A protein surface that mixes charged side chains with hydrophobic ones poses a chemical problem: a binder must cover the oily parts without stranding a charge or meeting one of the same sign. Here that surface belongs to a NUDIX hydrolase from Clostridiaceae, and the binder is a nanobody. All structures and outcomes are model predictions, so experiments might show different effects on binding.

Target: MNITFFDLGSISDDDFDYVFIFALYDNKWVFVREKGKDTWEMPVGHKEKNENVYEAAARELFEETGAIGFNLEAICDYSVTIEDRTTYGRLFYADIKELGKLPESEIEEVKLFTKAPDNLTYPKVHNVLFERLMEYLSKR

Starting nanobody: QVQLQESGGGLVQAGGSLRLSCAVSGITFNKTHNYWYRQAPGKQRELVAIIGPNGPIWYADSAKGRFTISRDNTKNTVYLQMDNLKPEDTAVYYCNARIKGNRYWGQGTQVTVSS

In silico complex, binder last:
């Protein structure tokens, strides 16, 4: 597995597969757990064809966490290559101001953590992207 | 087969109101997430509002305070009440429904707001 970072805007909006969102609420990271799973992950979802990438991130954040008021900041573009398959995503940082009721969905539970729990669904992807986020936040 | 049919668009003067409807058939409506999008000529389609199957609602900043999304599970219909309309609201409005990873689009209804 290989993860490559690109400057924001390097990938055409029509070529994105995913939006990935590190979300803070009340100085804690917002993690989600899918129904039937015992692992935690960050809000992540597919960008739809003909959808603006920023609006895809806003939609996924609401759908998976119930967030209704937030500032959403795009950080960078990235790729994940496994064998010969490459997918593209945009990394976002969200500062949630208001967390509402969780819409009915594939998500069983939303939980706040001071740091990532031990049982992540995709620990390698999460850790690489989180390091990139921390680097970004340290320079702003 | 799944069908989404928008209605209620038209020509209205600035400051006026319109109510859009989206009739949904062929899926379990009370399990759907429902969306209103709009697309002005030459622009990307933008998300306006979301209503979840259990009632939670989100609005884009451009819609807050002026637009109200609602659903009626007895009529399998989603509504968008648009008040205090501005020329900038001129667009084709699309409804969209999502259930179990599948998304379905309507054909759209034109809203034109004259100054």
């Amino acid at each position: 597995m290989n993860i490559t970072f690109f400057d924001l805007g390097s990938i055409s909006d029509d070529d994105f597969d995913y939006v990935f969102i590190f979300a803070l609420y009340d100085n804690k990271w917002v993690f989600v757990r899918e129904k039937g799973k015992d692992t935690w992950e960050m809000p992540v979802g597919h960008k739809e064809k003909n959808e603006n990438v920023y609006e895809a991130a806003a939609r996924e954040l609401f759908e998976e966490t119930g967030a209704i008021g937030f500032n959403l900041e795009a950080i960078c573009d990235y790729s994940v290559t496994i064998e010969d398959r490459t997918t593209y995503g945009r990394l976002f940082y969200a500062d949630i101001k208001e967390l509402g009721k969780l819409p009915e969905s594939e998500i069983e539970e939303v939980k706040l953590f001071t740091k990532a729990p031990d049982n992540l669904t995709y620990p390698k992807v999460h850790n690489v992207l989180f390091e990139r986020l921390m680097e970004y936040l340290s320079k702003r | 087969q799944v069908q989404l049919q928008e209605s209620g668009g038209g020509l209205v003067q600035a400051g006026g109101s319109l109510r859009l409807s989206c009739a949904v058939s062929g899926i379990t409506f009370n399990k759907t997430h429902n969306y209103w999008y709009r697309q002005a000529p030459g622009k990307q389609r933008e998300l306006v509002a979301i209503i979840g199957p259990n009632g939670p609602i989100w609005y884009a900043d451009s819609a807050k305070g002026r637009f109200t999304i609602s659903r009626d599970n007895t009529k399998n219909t989603v509504y968008l009440q648009m008040d205090n309309l501005k020329p900038e609201d001129t667009a084709v409005y699309y409804c969209n429904a999502r259930i179990k990873g599948n998304r379905y689009w309507g054909q759209g209804t034109q809203v034109t707001v004259s100054s």

Numbering runs sequentially along each chain, not by an antibody scheme. The starting nanobody, which has no reliable bound pose, is the first working design. Every mutation is in the binder.

Q: Round 1 combines K31R in CDR1 with P56K in CDR2. What happens?

A: The variant underperforms in silico and is dropped. Neither it nor the working design docks convincingly, so contacts cannot explain the difference.

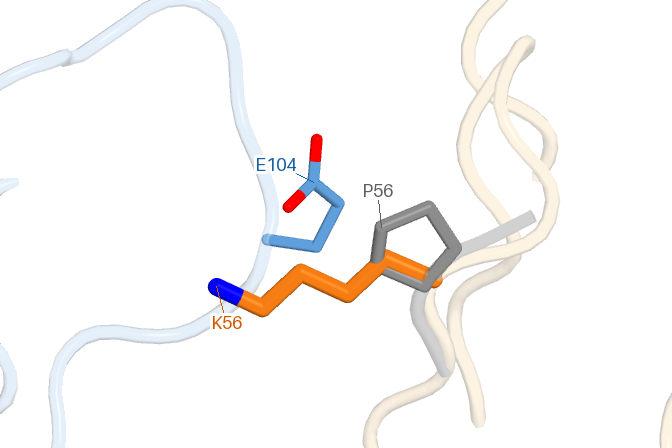
P56K near target E104, with the old binder overlaid on the new pose, the old side chain gray, the new orange and target residues blue. Only one of the repeated predictions is pictured each time, with dashes for its possible hydrogen bonds; the text counts only contacts that most of the models share.

Q: How does round 2 fare, with N54M in CDR2 and G101K in CDR3?

A: This pair also underperforms in silico. The pose remains uncertain, offering no structural explanation, and the starting sequence stays.

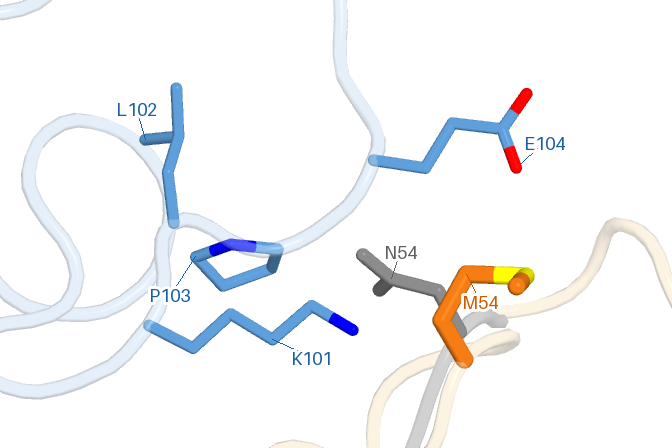
N54M beside target K101, L102, P103 and E104.

Q: What follows from G52A in CDR2 and R103Y in CDR3 in round 3?

A: Together they far outperform the start in silico and enter the working design. A defined pose emerges: binder A52 rests against target P103, while binder Y103 lies against target E48 and hydrogen-bonds to R59. Alanine's methyl suits a proline ring, and neutral tyrosine may sit more comfortably beside R59 than arginine would, but the credit cannot be divided.

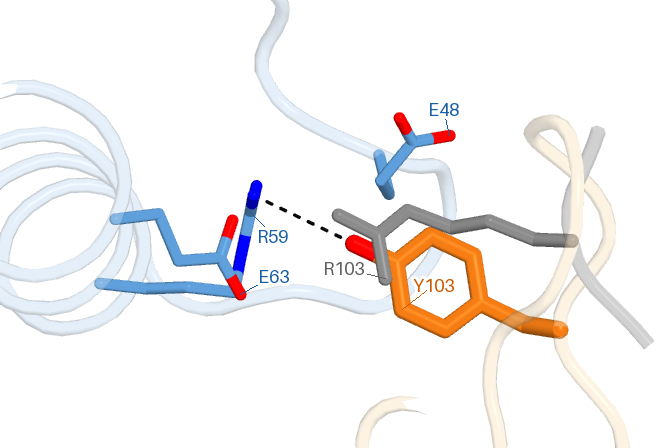
R103Y with target E48, R59 and E63.

Q: Round 4 pairs P56N with the reversal Y103R. What is the result?

A: It underperforms in silico by a wide margin and is discarded. Binder R103 forms a salt bridge with target E48 but brings positive charge close to R59. Binder P56 lies against target F62, K101 and P103; asparagine keeps F62, reaches I68 and hydrogen-bonds to the K101 backbone, but loses P103. Binder N54 also shifts its backbone bond from target E104 to K101, and binder E46 nears target E55. Repulsion and a displaced CDR2 could both contribute.

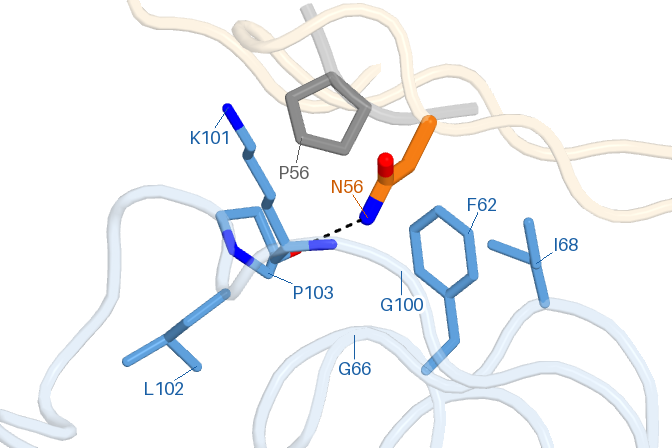
P56N among target F62, I68, K101 and P103.

Q: What do I57V in CDR2 and G101P in CDR3 do in round 5?

A: In silico, they outperform the working design, and both are kept. Binder residue 57 only grazes target F62 and I68 either way, and residue 101 makes no lasting contact. Binder K100, however, gains a salt bridge with target E106. Proline may stiffen CDR3 and position that lysine, though neither mutation is tested alone.

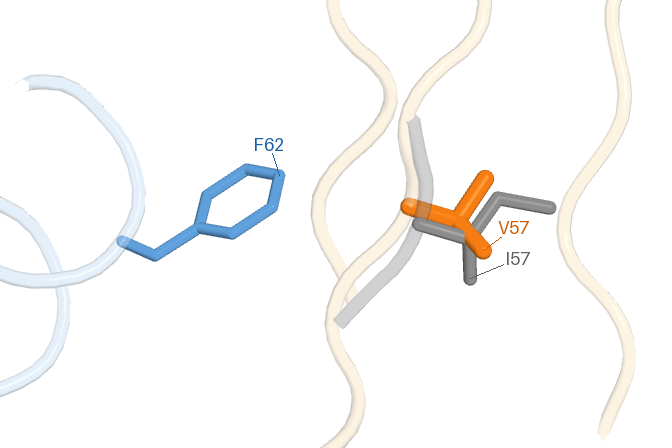
I57V near target F62.

Q: Round 6 introduces P56D and W58F, both in CDR2. How do they compare?

A: They underperform heavily in silico and are set aside. No dependable pose survives. In the working design, binder W58 covers target F62, I68 and F70, with P56 also against F62. A smaller ring and a new charge both plausibly suit this hydrophobic patch poorly.

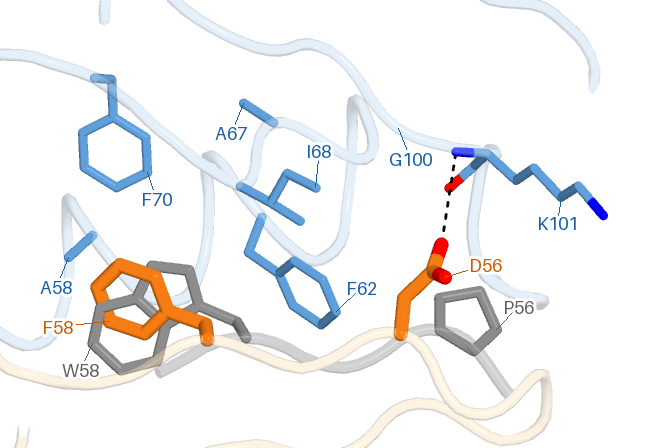
W58F and P56D with target F62, I68, F70 and K101.

Q: What is the effect of I50L alone, in CDR2, in round 7?

A: The variant greatly underperforms in silico, so isoleucine stays. Binder I50 fits against target R59 and F62, whereas leucine here retains only F62. The two are isomers, which suggests that the position of the branch matters beyond hydrophobicity.

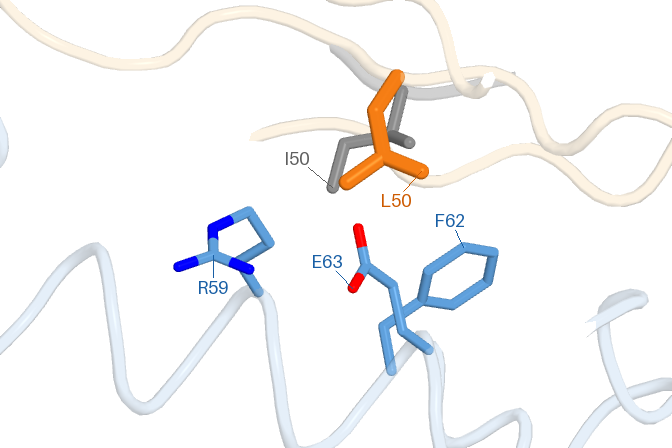
I50L beside target R59, F62 and E63.

Q: Round 8 makes H33Y in CDR1. How does it fare?

A: Tyrosine outperforms histidine in silico and joins the working design. Like histidine, it leans on target E63 and hydrogen-bonds to the E104 backbone, but it also reaches P103. Aromatic rings pack well against proline, a likely source of the gain.

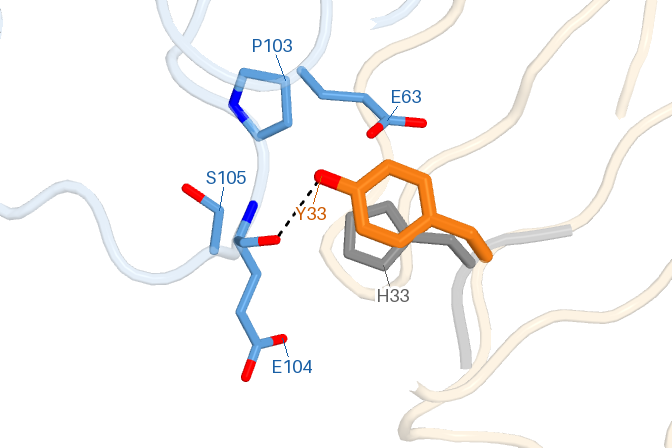
H33Y with target E63, P103, E104 and S105.

Q: What comes of P53L and P56K, both in CDR2, in round 9?

A: The pair falls far behind, underperforming in silico, and is rejected. Binder P53 normally touches target E104, and P56 touches F62, K101 and P103, but the variant has no trustworthy pose. Removing both prolines may loosen the loop, and the new lysine could repel target K101.

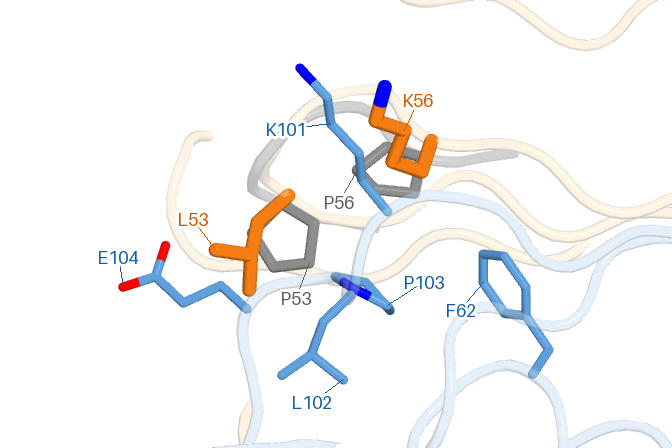
P56K and P53L near target F62, K101, P103 and E104.

Q: Round 10 tries I50F. What happens?

A: Phenylalanine underperforms sharply in silico and is not kept. The model can no longer place the binder with confidence. A rigid ring probably fits poorly where isoleucine meets target R59 and F62.

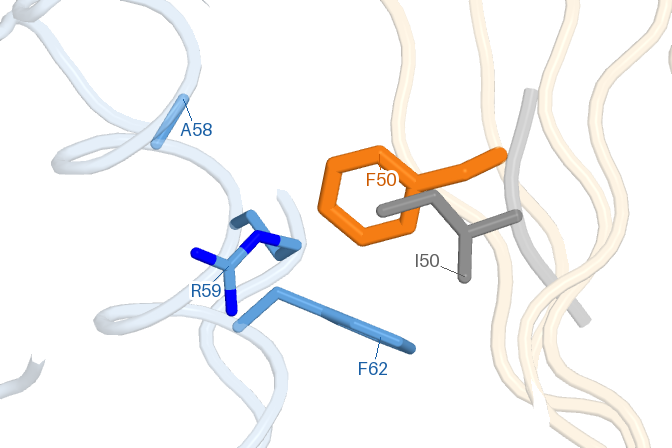
I50F beside target A58, R59 and F62.

Q: How does round 11 turn out, combining I50H with R98V in CDR3?

A: In silico it underperforms severely, leaving the working design unchanged. The pose again becomes uncertain. Histidine puts a polar ring where I50 meets target R59 and F62. Valine relieves binder R98's like-charge proximity to target R59, but cannot form its salt bridge with E48. Either mutation could be responsible.

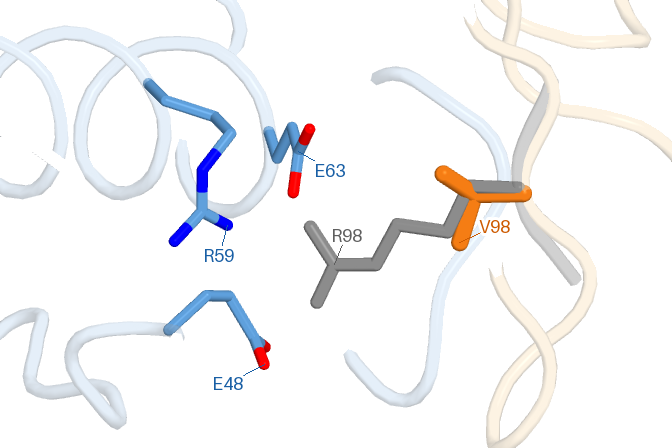
R98V near target E48, R59 and E63, with the variant overlaid on the earlier design's pose.

Q: What about Y35F in CDR1 with I50V in round 12?

A: The variant underperforms in silico and is dropped. Binder F35 still lies against target R59 but lacks the hydroxyl that bonds to E63. The shorter V50 keeps target F62 and loses R59. New contacts, from binder W58 to target A58 and binder W105 to target N50, apparently do not compensate.

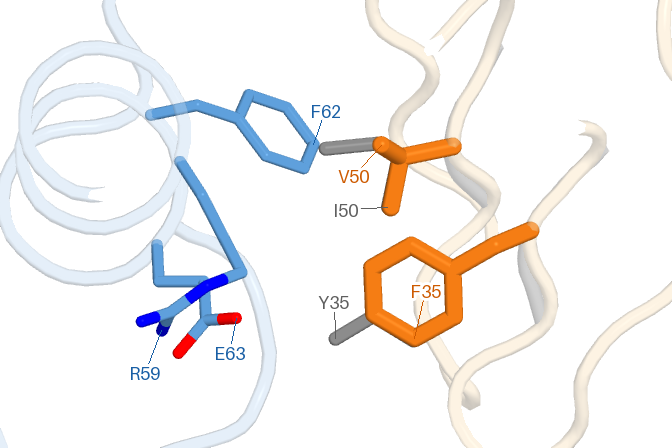
Y35F and I50V with target R59, F62 and E63.

Q: Round 13 makes Y33D. What is the outcome?

A: Aspartate underperforms tyrosine in silico by a large margin, so Y33 remains. Packing against target E63 and P103 disappears, as does the bond to the E104 backbone. A negative charge now sits near E63, probably adding repulsion to those losses.

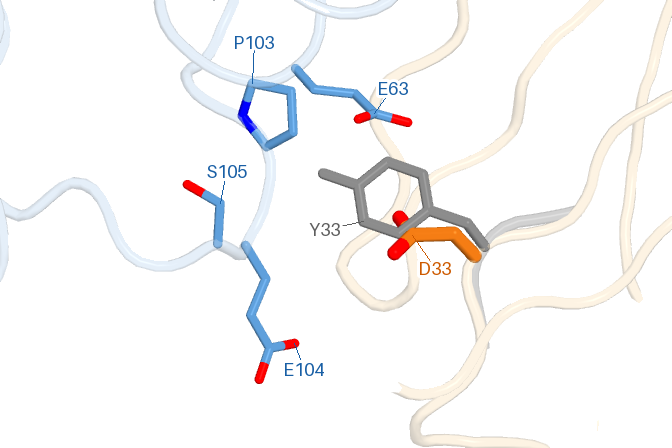
Y33D beside target E63, P103, E104 and S105.

Q: How do Y33S and P56H fare in round 14?

A: They underperform badly in silico and are discarded. No reliable pose remains. Serine is probably too short to span target E63, P103 and E104, while histidine may fit poorly in proline's place against F62, K101 and P103.

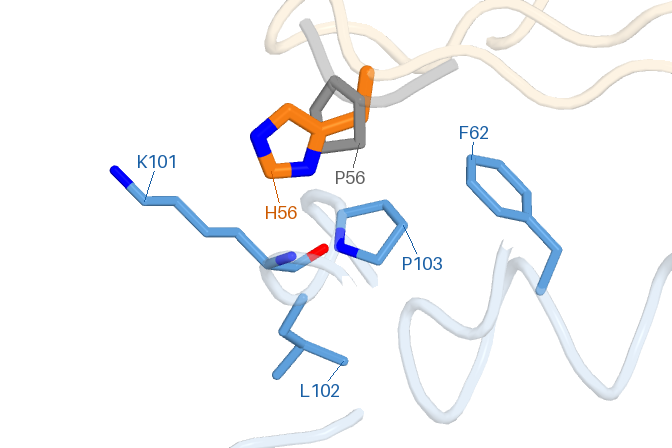
P56H with target F62, K101, L102 and P103.

Q: Round 15 changes both CDR1 tyrosines, with Y33T and Y35H. What results?

A: The working design stays, as this variant strongly underperforms in silico. Binder H35 preserves the contact with target R59 and the hydrogen bond to E63. T33, though, only brushes E63 and loses P103 and E104, and binder K64 loses its bond to the target I68 backbone. The contacts point toward position 33 without isolating it.

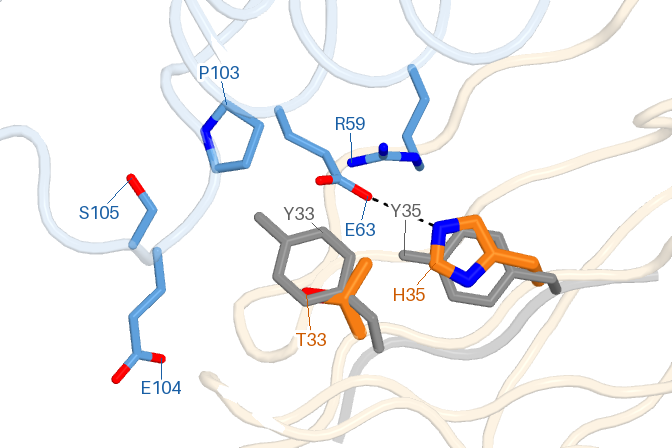
Y33T and Y35H with target R59, E63, P103 and E104.

Q: What does Y35M do together with I50L in round 16?

A: The combination far underperforms in silico and is dropped. Binder M35 scarcely reaches target R59 and loses the bond to E63. L50 now contacts both R59 and F62, so a missing R59 contact cannot be a general explanation for leucine's poor showing.

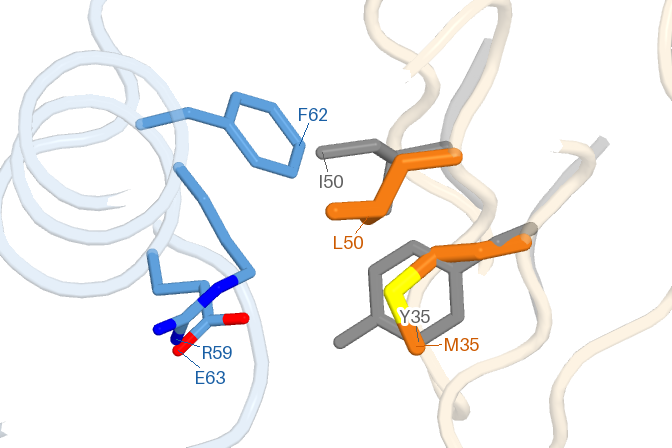
I50L and Y35M beside target R59, F62 and E63.

The best design overall comes from round 8 and carries H33Y, G52A, I57V, G101P and R103Y. It far outperforms the start in silico, with a confidently predicted interface.

Final nanobody: QVQLQESGGGLVQAGGSLRLSCAVSGITFNKTYNYWYRQAPGKQRELVAIIAPNGPVWYADSAKGRFTISRDNTKNTVYLQMDNLKPEDTAVYYCNARIKPNYYWGQGTQVTVSS

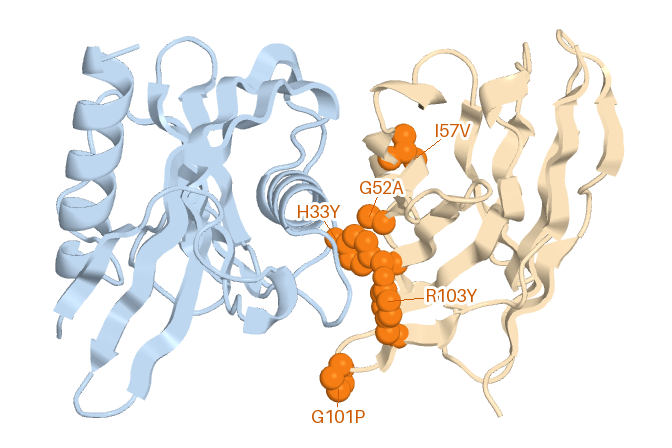
The whole final complex, with the target pale blue, the binder pale orange and side chains that differ from the start as orange spheres.

For this target, the predictions favor shaped hydrophobic side chains around F62: isoleucine at binder 50, proline at 56 and tryptophan at 58, the last also covering target I68 and F70. At the target's P103 loop they favor binder tyrosine at 33, alongside A52, P53 and the backbone-bonding N54. Binder position 35 suits a ring that rests on target R59 and hydrogen-bonds to E63.

Binder R98 and K100 supply positive partners for target E48 and E106, while framework residues R45, L47 and K64 hydrogen-bond to target N50, E55 and I68, respectively. Binder Y103 and P101 arrive in favorable pairs, but neither is among the final model's main contacts.

The predictions argue against small or acidic residues at binder 33, and against replacing I50, even with leucine. Replacing P56 or restoring arginine at binder 103 also looks unfavorable, though these mutations are seen only in combination with others.